Student: A cysteine sits beside a histidine at the end of a helix in this site. The target is a carboxymuconolactone decarboxylase-like domain-containing protein from Sphingomonadales, and the binder is a nanobody.

Target sequence: MEGFPVVTRDACDETQRRLWDELTLGPRGFYTGGAEARRLPDLYNAWMQFPEFGEQMLRLGDALRSNHELSGRLREIVVLTTSALLGAQVEFDFHIPFAQNEGLTEAVIDALHCGVTPPFDNVADRAVYQANVQLVREGAMTADVRDAVLDAIGHRGLMQLIAAVMLYTVTAWTTNIARVQLADDFSADPQRLKDFFAGKPET

Starting nanobody: QLQLVESGGGLVQAGGSMRLSCAASGSISDYLMGWHRQAPGKQRELVAAISPRAAAYDDSVKGRFTISRDNTKNTVYLQMNSLKVEDTAVYYCARASLPGLQPYAYWGQGTQVTVSS

The predicted pose of the binder on its target:
């Protein structure tokens, strides 16, 4: 007994239809199927069981991609770290190309997946990684880790880090429970996907 | 209850090679596996880890040690080359409690590796 019930557009209630139309006709339409979508990607299909929540997650994702105190590179560190910690293999694998697009090396990505100290070469990457681990494992930060994060990205960046860890925890839990295969659910230009997750303006 | 049994340890001269094996009584394919070591009077330390998709190493063994797995035999290996006296330790195999970077919960009894000068 795995996965969530498939929700079709014709079967949506009013709130589900609002989320469906946002996903397929809004900024994400280029990879969700647009006006011709027959099935949502498995992550979004799961959120159809609580579409009010799904709507807020879309707003959070939009806010994170359009605000850069937590940079696209640092967001990719957050998603890989959180996914590894929570055993979300599908989410981790989906983000590898985006992390590489942000300049993360194979050595860093491998270390993240194995729980070995990553060979980060700058202070911001290390601080965000350390804070991410503490948040997921302990629900808090030590004063020295918090201070390192504040020095690197400020209070606005710290709040973006907390929000990103929350978002990627939700997607990790959802994909673990649904046991999704994201590769089959995405049919889009790879470069456009990379630009989207980097937070670049729509062309 | 998952059991892990290490083998392959023993005495070896510095510069030599040795291969450790860790046989699991159940599936390892979805789990983080690790080789740890404990030298006399020291804390147990992670030496190498292997996940379902990648392997990574402590800096002290990088380039000398290789971790590998055979999921069909439920077995993890540690190939140790260019051994040094400071590699002398009891080597333990461990598996995480759940998929992901969960605490190592299942431990073998250990195998002694002694590197003589």

How do they meet?

Tutor: Every structure and outcome here is a computed prediction, not a measurement. Numbering is sequential along each chain, without an antibody scheme. The binder's CDR1 residue L32 touches target C114. CDR2 covers the target's D110 to V116 stretch and reaches D93, while CDR3 lies against target A84 and L85. Each step starts from the best design so far, the template.

Student: Binder L32 touches target C114, I50 grazes it, A54 meets target D110, and G100 skims target A84, L85 and G87. Do L32K, I50W, A54Y and G100R together weaken or strengthen the modelled grip?

Tutor: They weaken the predicted grip, and no reliable pose emerges. The added bulk and charge may fit poorly, but no single replacement can be blamed.

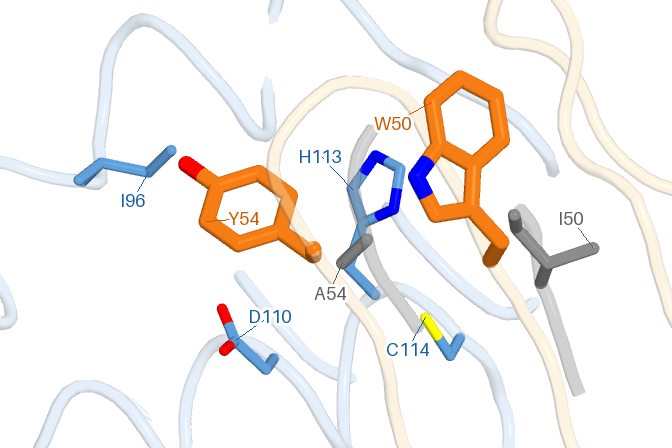
Binder A54Y and I50W near target D110, H113 and C114, with old side chains gray, new ones orange and target residues blue. Only one of the repeated predictions is pictured each time, with dashes for its possible hydrogen bonds; the text goes by what most predictions agree on, which may be fewer bonds.

Student: Binder L98, in CDR3, has no steady contact. What is the predicted consequence of L98R?

Tutor: Improvement, so it enters the template. R98 hydrogen-bonds to target N176 and the G87 backbone. The pose shifts, bringing binder A49 onto target C114 and binder L101 onto target G87 and Q89. Arginine's long, polar reach may help in this particular pose.

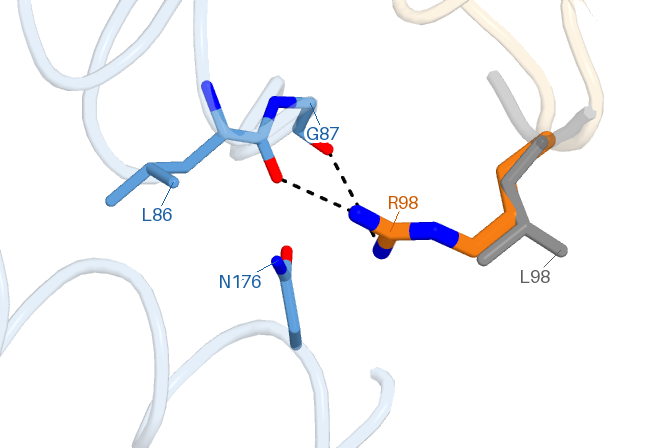
Binder L98R near target L86, G87 and N176, with the old binder laid onto the new pose.

Student: Binder A56 rests on target A111, C114 and V116, and L101 on a patch including target Q89 and H113. Binder Q102 bonds backbone to backbone with target G87, and P103 brushes target L85. Is the set A56K, L101Y, Q102I and P103Y expected to be affinity-enhancing, reducing or neutral?

Tutor: Strongly affinity-reducing, by prediction, with no dependable pose. Crowding is plausible, though its source is unresolved.

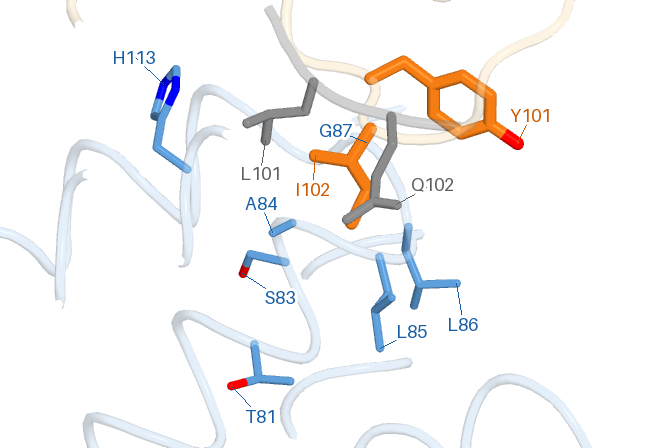
Binder L101Y and Q102I near target L85, G87 and H113, with the variant laid onto the earlier pose.

Student: Binder Y57, in CDR2, only grazes target V116. Is Y57T predicted to make a stronger or weaker binder?

Tutor: A stronger one in the model, and it is kept. T57 still only grazes V116, and binder L101 leaves target A84. These contacts do not explain the gain.

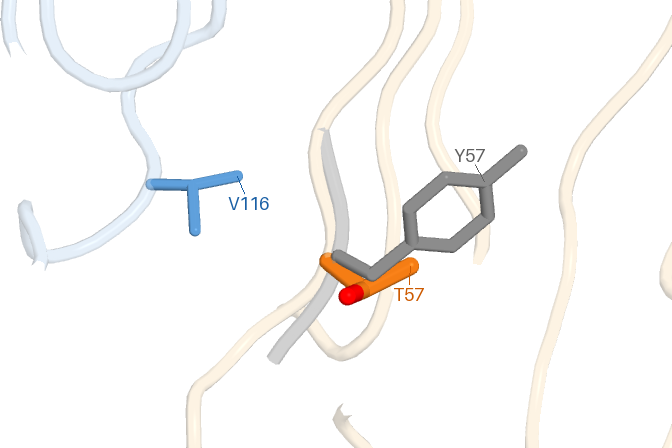
Binder Y57T beside target V116.

Student: Binder L101 lies against target G87, Q89 and H113. Is the L101S variant predicted to bind less well?

Tutor: No, comparable binding is expected, and the template stays. S101 merely brushes G87, but in a shifted pose binder R53 swaps its salt bridge from target D110 to D93, and binder Q102 bonds to the backbone of target L112 and H113. Gains may offset losses.

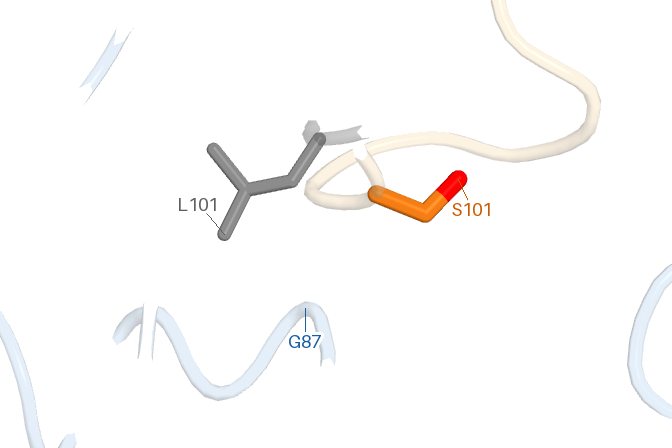
Binder L101S near target G87, with the old binder laid onto the new pose.

Student: Binder L101 thus retains its contacts, L32 touches target C114, and CDR3's A96 and A105 have no steady partners. Do L32M, A96S, L101S and A105E together favor or disfavor complex formation?

Tutor: They are predicted to favor it, and all enter the template. M32 reaches both target H113 and C114, while S101 skims target G87 and Q89. Binder L46 settles on target G115, binder S51 on H113, and binder R53 pairs with target D93. Flexible, nonpolar methionine may suit the histidine and cysteine, but this step cannot assign credit.

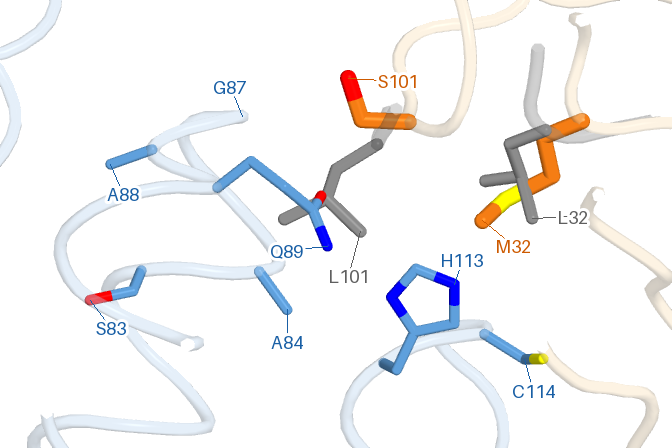
Binder L101S and L32M near target G87, Q89, H113 and C114.

Student: With binder M32 against target H113 and C114, does M32N loosen or tighten the predicted grip?

Tutor: It loosens the modelled grip. N32 hardly reaches H113, and binder L46, S51 and D58 lose packing too. Asparagine is probably too short and polar to cover this patch.

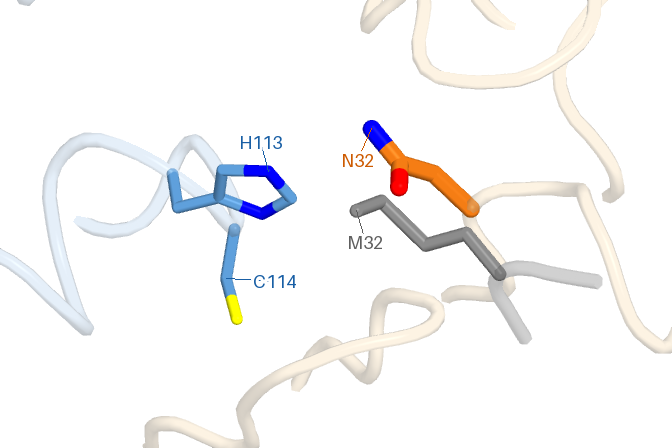
Binder M32N beside target H113 and C114.

Student: Binder T57 lightly touches target V116 and T117. What verdict describes the reversal, T57Y?

Tutor: Decline, in predicted binding. Y57 grazes V116, but its neighbor D58 loses its packing against V116 and its hydrogen bonds to target T117. The ring may hinder how the adjoining binder segment settles.

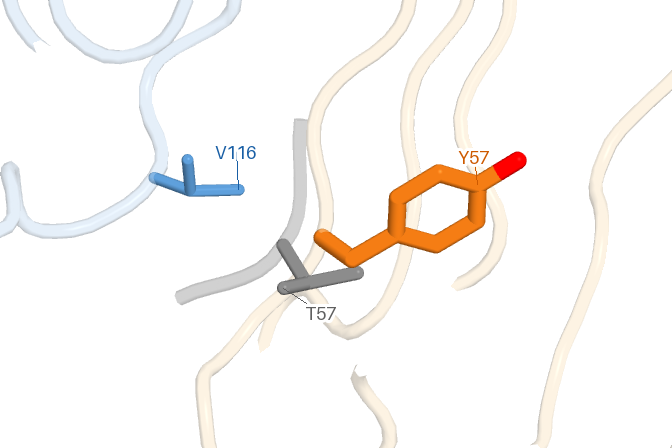
Binder T57Y beside target V116.

Student: Binder M32 covers target H113 and C114, and T57 skims target V116 and T117, while binder P103 and E105 lack steady contacts. How would you categorize M32R, T57Y, P103I and E105A together?

Tutor: As sharply reducing predicted affinity. No trustworthy pose remains. T57Y is already unfavorable alone, and charge at binder position 32 may add to the cost.

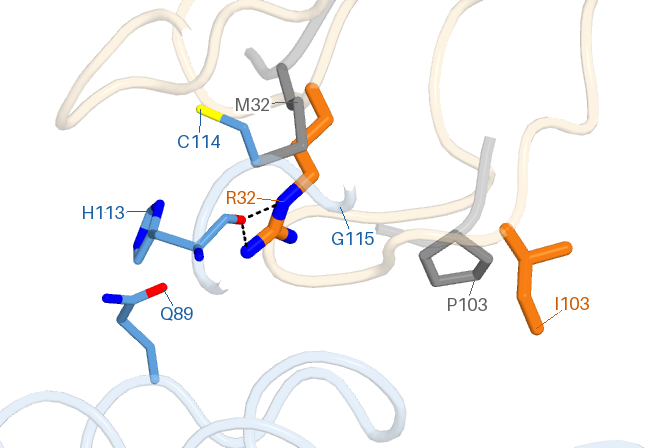
Binder M32R and P103I near target Q89, H113, C114 and G115.

Student: Binder R98 now only brushes target L86, G87 and N176. Is R98H expected to be stronger or weaker than the template?

Tutor: Neither; it is predicted to bind equivalently, so arginine stays. H98 has no stable contact, suggesting that arginine's light touches contribute little in this template.

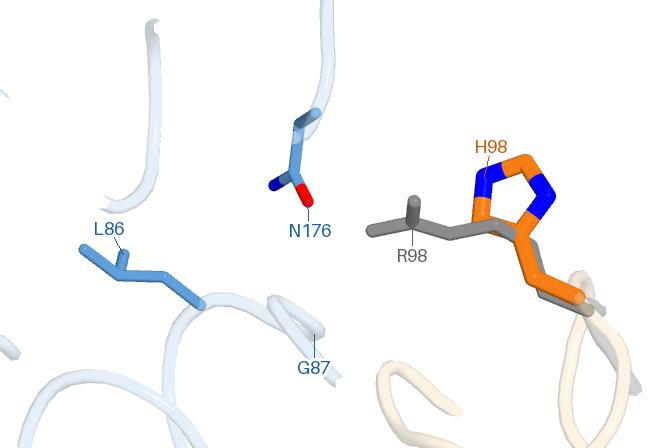
Binder R98H near target L86, G87 and N176.

Student: In CDR2, R53 pairs with target D93 and leans on target H113. Binder A54 meets target D110, A56 meets target A111 and C114, and T57 skims target V116 and T117. Is the variant with R53N, A54L, A56M and T57D predicted to bind less well?

Tutor: Yes, far weaker binding is predicted. L54 reaches target D110 and C114, M56 touches target D110, A111 and V116, and D57 grazes V116. However, N53 has no steady partner, and binder S51 loses target H113. The extra bulk apparently cannot compensate for the lost polar bonds.

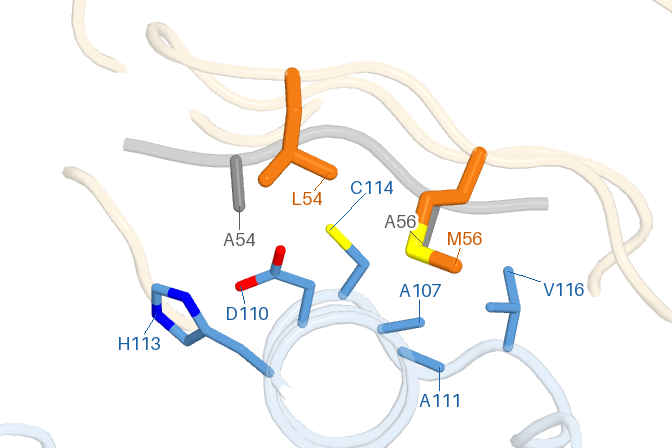
Binder A56M and A54L near target D110, A111, C114 and V116.

Student: Given binder T57's light touch on target V116 and T117, does T57N favor or disfavor the complex?

Tutor: Neither, by prediction, so threonine stays. N57 skims the same residues, though binder Q102 loses its bond to the target's A84 backbone. Either small, neutral polar side chain seems acceptable.

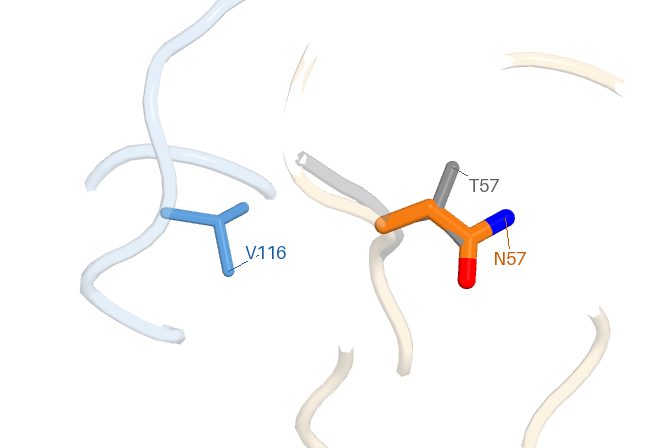
Binder T57N beside target V116.

Student: Binder M32 covers target H113 and C114, A55 grazes target D110 and C114, A56 meets target A111 and C114, and Q102 bonds to target A84. What do M32L, A55S, A56G and Q102T do to the computed grip?

Tutor: They greatly weaken it in the model, leaving no credible pose. Shortening several contacting side chains may remove too much support, but none is isolated.

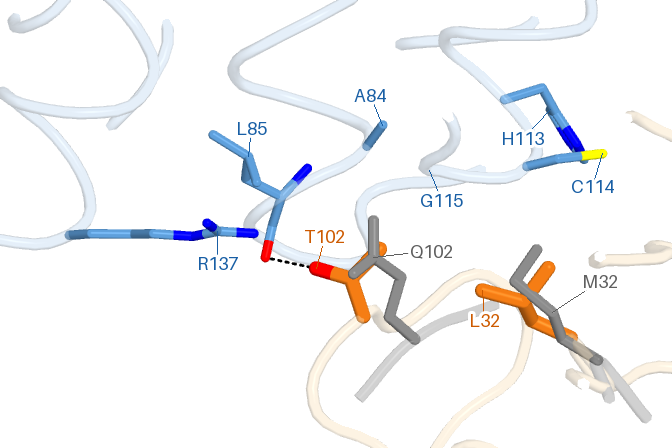
Binder Q102T and M32L near target A84, L85, H113 and C114.

Student: Binder R53 engages target D93 and H113, and A54 meets target D110. Binder R98 brushes target L86, G87 and N176, and G100 brushes target Q89 and H113. What word fits R53I, A54D, R98Q and G100S together?

Tutor: Decline, and a large predicted one. The binder moves, putting I53 on target F98 and D54 on target A188, with Q98 and S100 unengaged. Losing the salt bridge while placing an acid near target D110 may disfavor the earlier pose.

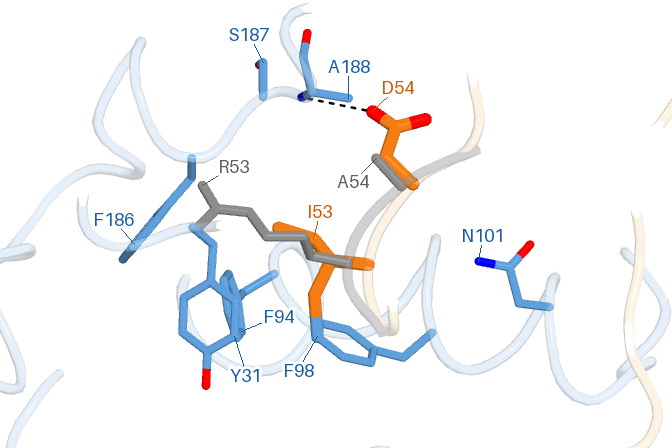
Binder R53I and A54D near target F98 and A188, with the old binder laid onto the new pose.

Student: Binder M32 and A49 rest on target C114, which binder Y104 grazes. Binder M32 and R53 touch target H113, and R53 pairs with target D93. Where do M32Q, A49R, R53N and Y104N fall on modelled affinity?

Tutor: They are predicted to be strongly affinity-reducing. Q32 and R49 still touch C114, with R49 bonding to its backbone, but N104 has no steady contact and N53 only grazes H113. The missing salt bridge is again a suspect, though never tested alone.

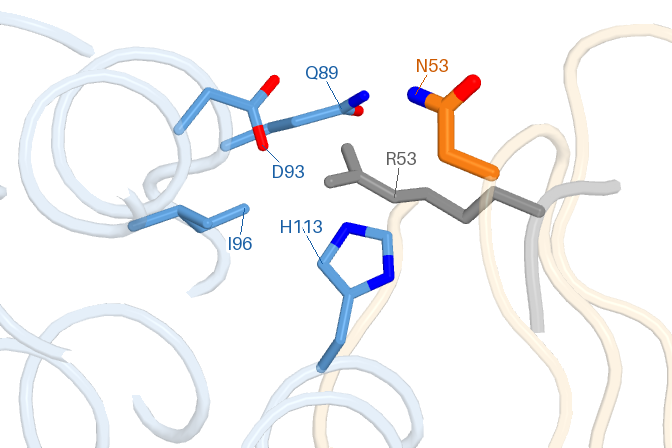
Binder R53N near target Q89, D93, I96 and H113.

Student: Binder R98 still skims target L86, G87 and N176. Is R98S predicted to give a stronger or weaker binder?

Tutor: Neither; predicted binding is about equal, and the template stays. S98 makes no lasting contact, and binder Q102 loses its bond to target A84. A long side chain seems dispensable here by this stage.

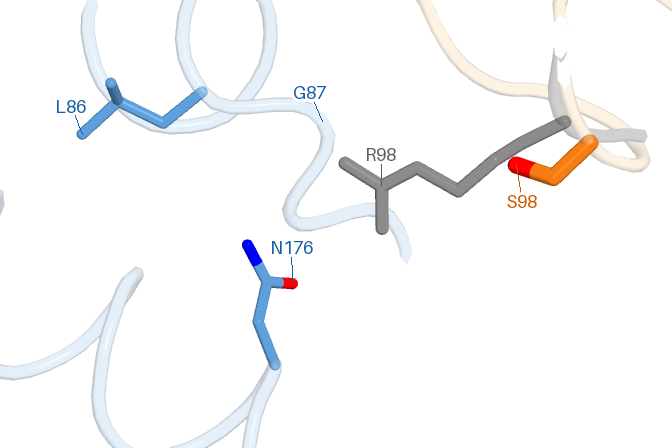
Binder R98S near target L86, G87 and N176.

Student: Which design is best overall?

Tutor: The template carrying L32M, Y57T, A96S, L98R, L101S and A105E. It is predicted to bind far better than the start, with a confidently modelled interface.

Its sequence: QLQLVESGGGLVQAGGSMRLSCAASGSISDYMMGWHRQAPGKQRELVAAISPRAAATDDSVKGRFTISRDNTKNTVYLQMNSLKVEDTAVYYCARSSRPGSQPYEYWGQGTQVTVSS

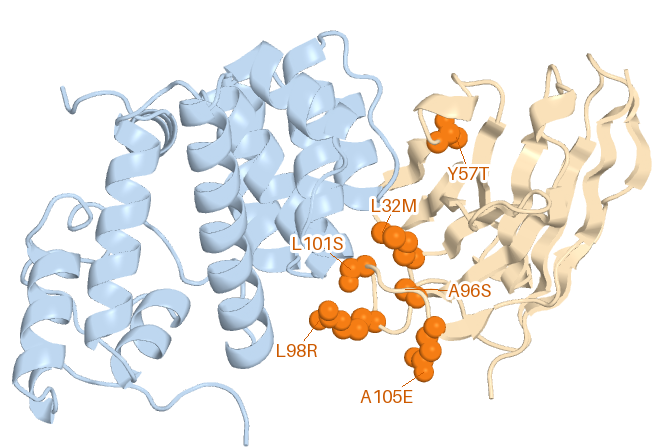
The whole final complex, with the target pale blue, the binder pale orange and side chains that differ from the start as orange spheres.

Student: What does this target want from a binder?

Tutor: The predictions favor close packing around target H113 and C114, with flexible, nonpolar methionine at binder position 32. The best design also keeps small alanines at 49, 54 and 56, S51 hydrogen-bonded to target H113, and positive R53 paired with target D93, although no step isolates these.

They favor a small, neutral polar residue at binder position 57. Next to it, binder D58 and the D59 backbone hydrogen-bond to target T117, and acidic D59 pairs with target R126. The binder's framework L46 adds nonpolar packing against target G115 and V116. Binder position 101 accepts serine, and 98 tolerates histidine or serine in the final template.

The predictions argue against asparagine at binder position 32, tyrosine at 57, and combinations that remove R53 or resize the small CDR2 residues facing the target's helix.